Side-chain swaps in a nanobody against a Chloroflexota histidine kinase

The starting design was a 118-residue nanobody (VHH) with no well-defined position on its target, a histidine kinase from a Chloroflexota bacterium, or possibly one domain of it. All structures and binding outcomes described here were computed, and none was measured.

Target sequence: MTDTAEHRAMADTAEQLRRLKNTIMGASHRLSLLSRSPELARESDTLRQIAMELQSNVEQLERLLASVRRGR

Starting design: EVQLVESGGGLVQPGGSLRLSCAASGFTFSDYDMSWVRQAPGKGLEWIGRIKKSGSTEYNPSLKSLVTISRDNSKNTLYLQMNSLRAEDTATYYCARVGNDTGNIDYWGQGTTVTVSS

Backbone model:
């Protein structure tokens, strides 16, 4: 009985983490698209670097999310 | 709740072909443009292409000859056909829903991994 309330709270928290991961992944994607823009050709390497750093954070969040869902 | 679940990844030899599937649920699939995006190990996200709700497609020009995106609205499924695979195509492949308001991706699948190795 009490475990059910804890499972719901953990599931809600895990869903919040997933939504944040998706938001960061979307930003990484948009930066990758901008890095190929002719208008920003000089900034392309910097934009790619930032996008890769964000994707590294996405991978870290994926590992965290897996750990949270596996259990405490 | 929107869910996108990719499948069909695995190990394939160079020169081989592979078809990835993405099962969609929790929304009216036929109302949304859909996209495929991939990430090779140690690299950033690379857009592969988009299929509009109409069925028309747009592709990353560097990948256009190697991939075909299709959809089956009756099965709520998005597909990616890949041909003539090379080691550089090793990546995690993500199914993605394009938001109607912004034109940006608003939901991402968990991804399926394709390894191209001899």

Residues are numbered sequentially along each chain, not by an antibody scheme, and every swap was made in the binder.

The first step changed Asp106 to Leu in CDR3, the third antigen-binding loop, where the aspartate had no assignable contacts. The predicted effect was favorable for binding, and the variant became the running best. The binder now settled against a helical site, with Leu106 grazing target Asn22 and Thr23. With contact so light, removing a charge that is costly to bury may have mattered as much as adding a nonpolar group.

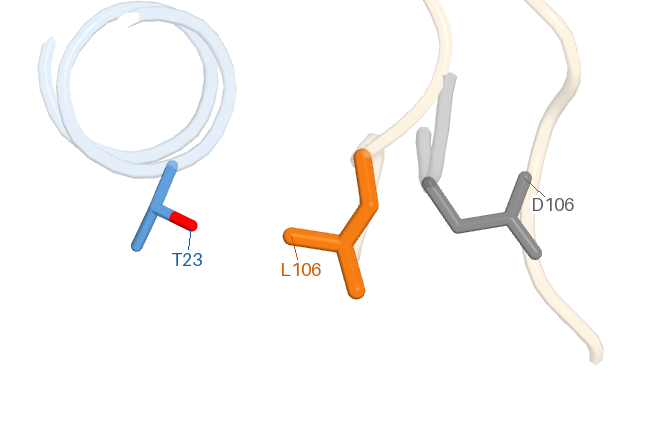
Asp106 to Leu beside target Thr23, with the old side chain in gray, the new one in orange and the target in blue. Only one of the repeated predictions is pictured each time, with dashes for its possible hydrogen bonds; the text follows the consensus of the predictions, so the two can differ.

Next came Ile105 to Glu, replacing a side chain that rested against target His29. The computed binding call was a large loss. No reliable pose remained, perhaps because a carboxylate was a poor substitute for hydrocarbon against the histidine ring.

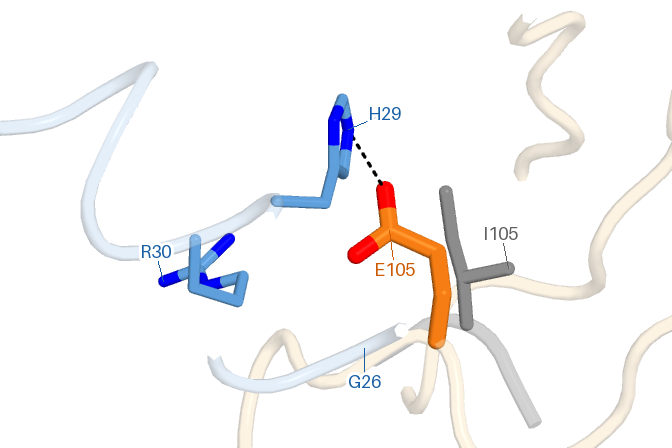
Ile105 to Glu, with target Gly26, His29 and Arg30.

The third step combined Gly103 to Asp, Ile105 to Asn and Leu106 to Asn. The glycine had no stable contact, the isoleucine met target His29, and the leucine brushed target Asn22 and Thr23. Once these swaps were introduced, the nanobody became a much weaker binder in prediction. Its placement was uncertain, possibly through the loss of two nonpolar side chains, although no single swap could be blamed.

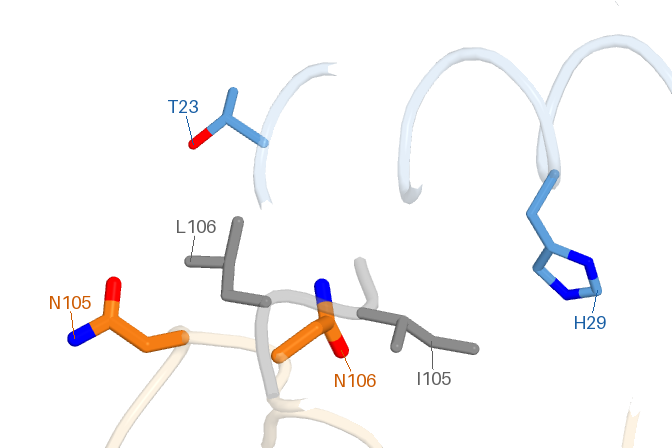
Leu106 to Asn and Ile105 to Asn, overlaid on the earlier pose, with target Thr23 and His29.

Ile105 to Gln again altered the residue lying against target His29. The binder bearing it was predicted to engage the target far less tightly than the running best. It found no settled position, and since glutamine is neutral, charge alone seemed unlikely to explain the glutamate result.

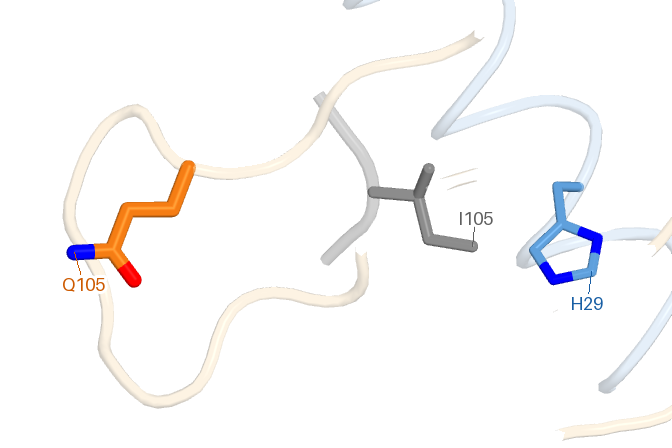
Ile105 to Gln, overlaid on the earlier pose, with target His29.

Thr102 to Gly removed a CDR3 side chain that had no persistent contact. Swapped into the running best, it boosted predicted binding and was carried forward. The backbone of Gly102 hydrogen-bonded to target Arg30, and binder Asn104 gained packing against target Gly26. Threonine branches close to the backbone, so its removal may have let the loop adopt a better-fitting shape.

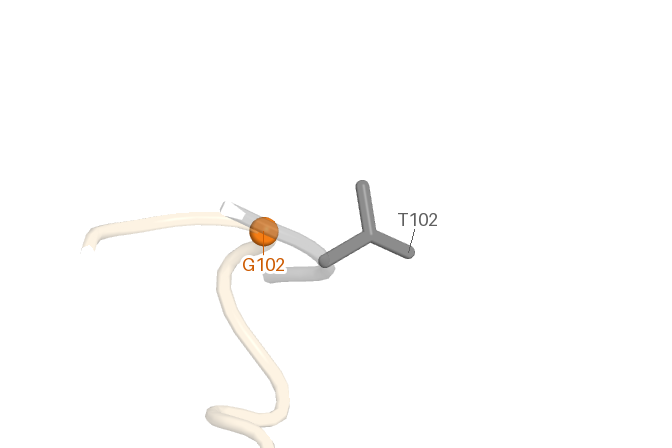
Thr102 to Gly, with no target residue close enough to be drawn.

The sixth step made Gly102 to Leu, Asn104 to Val and Leu106 to Gln together. Gly102 and Asn104 had both hydrogen-bonded to target Arg30, while Asn104 lay against target Gly26 and Leu106 against target Thr23. The modelled effect was strongly unfavorable for binding. The pose became indeterminate. Valine cannot form side-chain hydrogen bonds and glutamine is more polar than leucine, but the individual contributions were not separable.

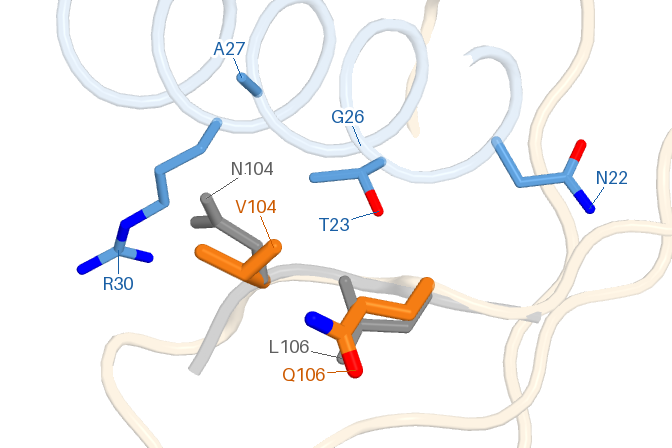
Asn104 to Val and Leu106 to Gln, with target Asn22, Thr23, Gly26, Ala27 and Arg30.

Asp31 to Glu lengthened a CDR1 residue with no regular partner on the target. The predicted binding call was essentially no change, and the running best stood. Glu31 found no partner either, as might be expected of a conservative swap outside the interface.

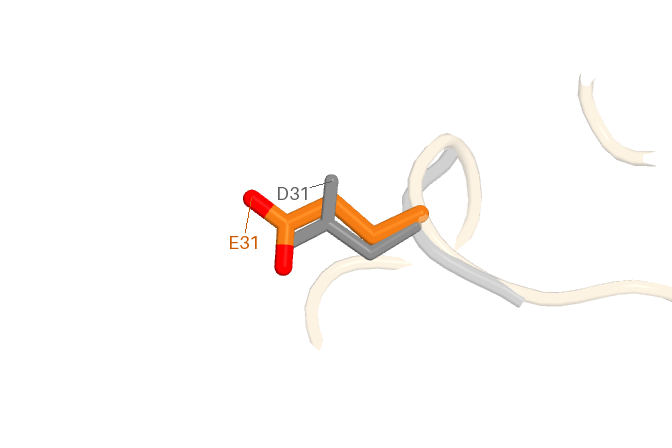
Asp31 to Glu, with no target residue near enough to be shown.

The eighth step joined Gly102 to Thr, Asn104 to Phe and Leu106 to Asp, at residues that between them contacted target Arg30, Gly26 and Thr23. With these in place, the design was computed to be a far weaker binder. It had no dependable pose. Two earlier gains had been reversed at once, so the phenylalanine could not be judged separately.

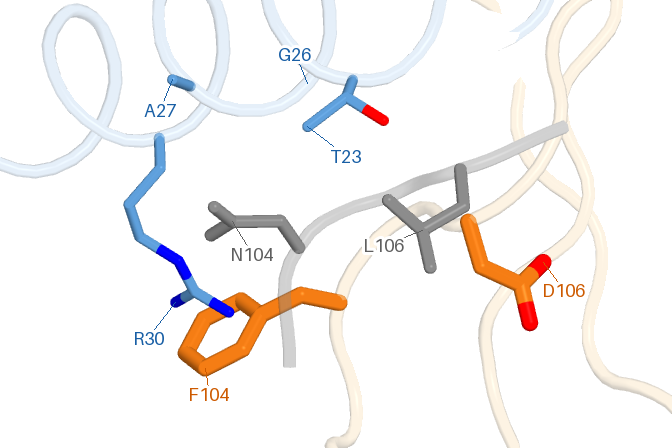
Asn104 to Phe and Leu106 to Asp, overlaid on the earlier pose, with target Thr23, Gly26, Ala27 and Arg30.

Leu106 to Asp was then made alone, replacing the side chain seated on target Thr23. This binder was expected to hold the target much less tightly than the running best. The defined pose disappeared even with Gly102 present, supporting the inference that this spot suited a nonpolar side chain better than a carboxylate.

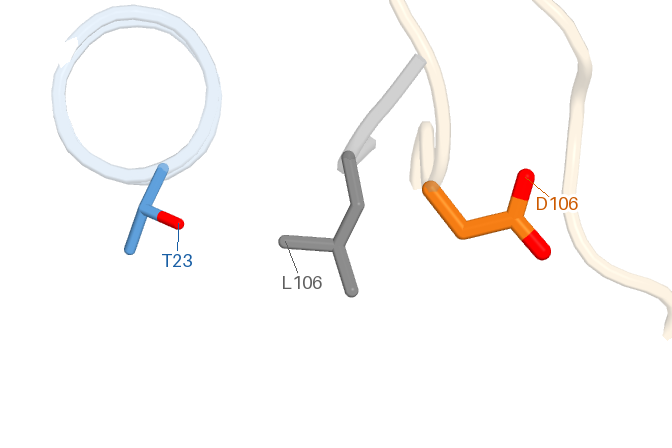
Leu106 to Asp, with target Thr23.

Ile105 to Leu exchanged the residue against target His29 for its isomer. Placed in the running best, it severely impaired modelled binding. No trustworthy placement emerged. Hydrophobicity was apparently insufficient, and the particular branching of isoleucine may have mattered for packing or for loop shape.

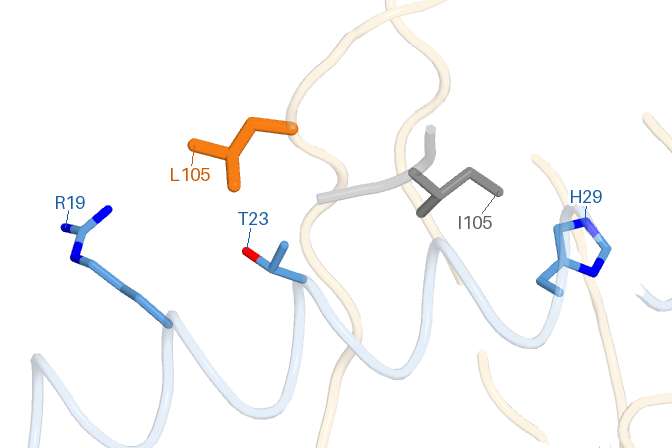
Ile105 to Leu, overlaid on the earlier pose, with target Arg19, Thr23 and His29.

The eleventh step combined Asp31 to Glu, Gly99 to Gln and Asn104 to Asp. Only the asparagine had stable contacts, lying on target Gly26 and hydrogen-bonding to target Arg30. The predicted effect was favorable, and all three swaps entered the running best. Asp104 packed against both target residues and formed a salt bridge with the arginine, while Glu31 and Gln99 made no lasting contact. Charge pairing was a plausible reason, but it was never isolated, and Gln99 could have influenced the shape of CDR3.

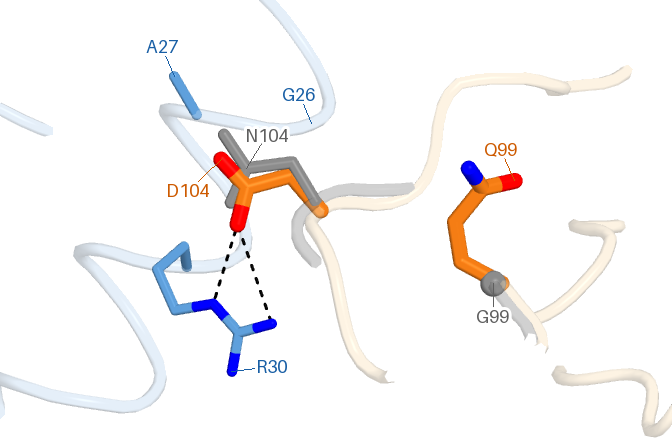
Asn104 to Asp and Gly99 to Gln, with target Gly26, Ala27 and Arg30.

Gly102 to Trp put a bulky ring on the residue whose backbone bonded to target Arg30. The computed call was no appreciable change, so glycine stayed. Trp102 kept the bond and added packing on the arginine, but contacts were lost between binder Leu45 and target Ser28, and between binder Asp104 and target Gly26. These changes may have cancelled out; the position evidently did not have to be small.

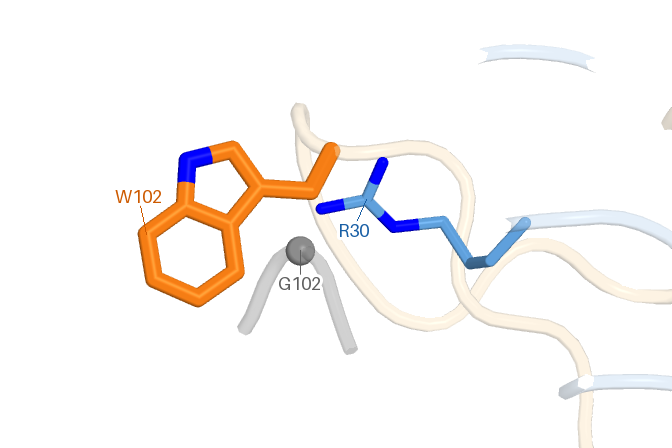
Gly102 to Trp, with the old binder overlaid on the new pose beside target Arg30.

Leu106 to Pro changed the residue resting on target Thr23. Once proline was introduced, the nanobody became a much weaker predicted binder. It no longer docked in a defined way, probably because proline offers less reach and constrains the backbone.

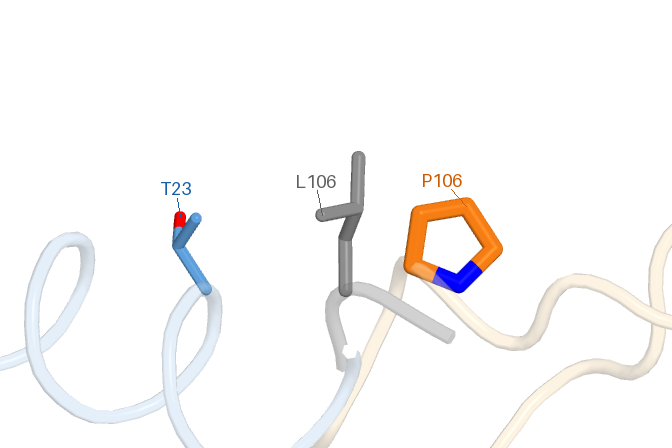
Leu106 to Pro, with target Thr23.

Gly102 to Glu, Asp104 to Tyr and Leu106 to Asn followed together. The old residues supplied the backbone bond and salt bridge to target Arg30, along with packing against it and target Gly26 and Thr23. The variant was modelled to engage the target far less tightly than the running best. Tyr104 lay against the arginine without a salt bridge, Glu102 only skimmed it, and Asn106 grazed target Asn22 and Thr23. Binder Gln39 also lost its hydrogen bond to target Glu59. Any of these losses could have contributed.

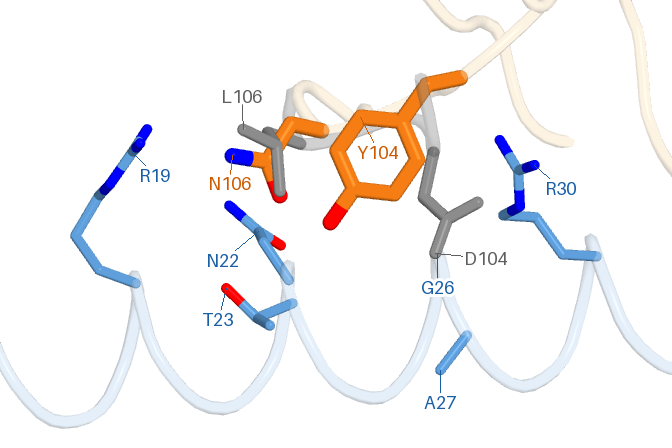
Asp104 to Tyr and Leu106 to Asn, with target Arg19, Asn22, Thr23, Gly26, Ala27 and Arg30.

Ile105 to Glu was tried again, now that the isoleucine only brushed target Asn22, Gly26 and His29. Swapped into this running best, it greatly impaired predicted binding. The pose was again unresolved. Such faint contacts did not explain so large an effect, leaving a role in supporting the loop as one possibility.

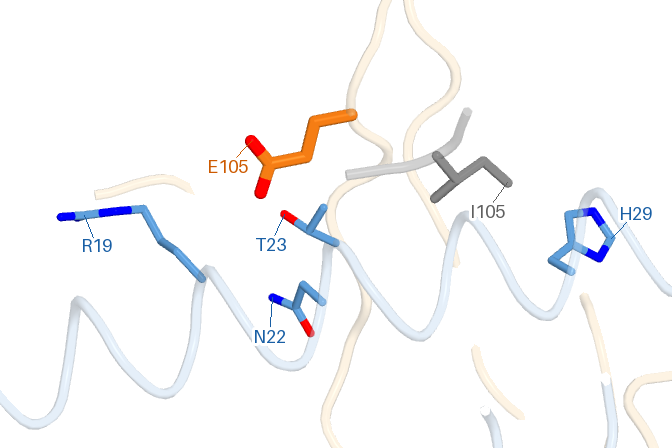
Ile105 to Glu, overlaid on the earlier pose, with target Arg19, Asn22, Thr23 and His29.

Gly103 to Gln added a side chain to a residue in slight contact with target Arg30. The computed effect was strongly unfavorable for binding. Gln103 still only grazed the arginine, while binder Gly102 lost its backbone bond to it and binder Asp104 lost its packing against target Gly26. Glycine may have permitted a turn that positioned both neighbors.

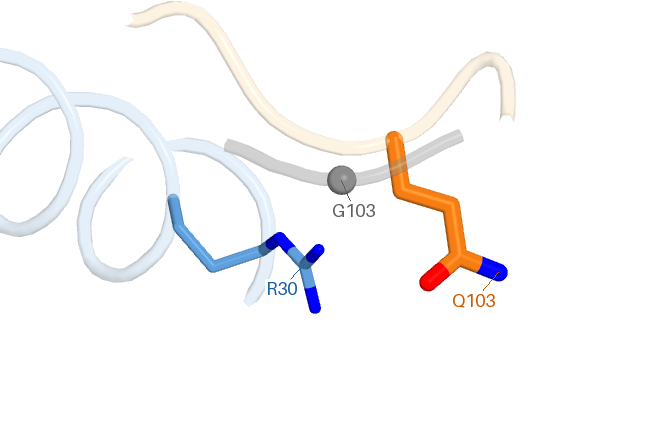
Gly103 to Gln, with target Arg30.

The best design overall came from the eleventh step and carried Asp31 to Glu, Gly99 to Gln, Thr102 to Gly, Asn104 to Asp and Asp106 to Leu. It was predicted to bind far better than the start, with moderate confidence in its interface.

Final design: EVQLVESGGGLVQPGGSLRLSCAASGFTFSEYDMSWVRQAPGKGLEWIGRIKKSGSTEYNPSLKSLVTISRDNSKNTLYLQMNSLRAEDTATYYCARVQNDGGDILYWGQGTTVTVSS

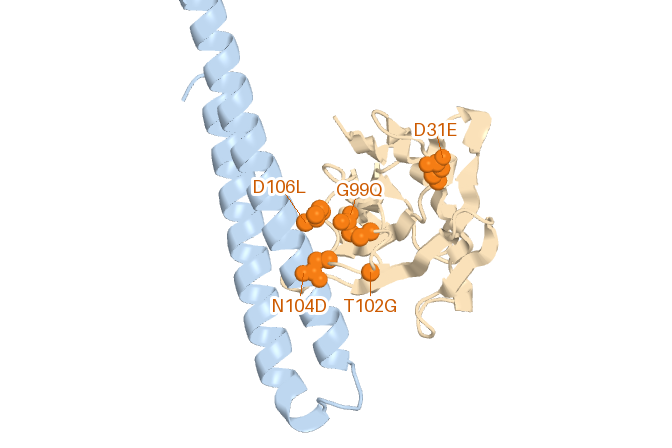
The final complex, with the target in pale blue, the binder in pale orange and side chains that differ from the start as orange spheres.

Much of the modelled interface came from framework residues that were never varied. Binder Val37, Leu45, Trp47 and Trp108 gathered around target His29, and binder Leu45, Tyr94 and Trp108 covered target Met25. Hydrogen bonds linked binder Gln39 to target Gln55 and Glu59, the Leu45 backbone to target Ser32, and Trp108 to the backbone of target Asn22.

Alongside this largely nonpolar face, the predictions favored a CDR3 with leucine at 106 against target Thr23, isoleucine specifically at 105, and glycine at 103. They also favored engaging target Arg30 twice: through the backbone at 102, where glycine or tryptophan served, and through a polar side chain at 104, probably best an aspartate. They disfavored aspartate or proline at 106, polar residues or even leucine at 105, glutamine at 103 and threonine at 102.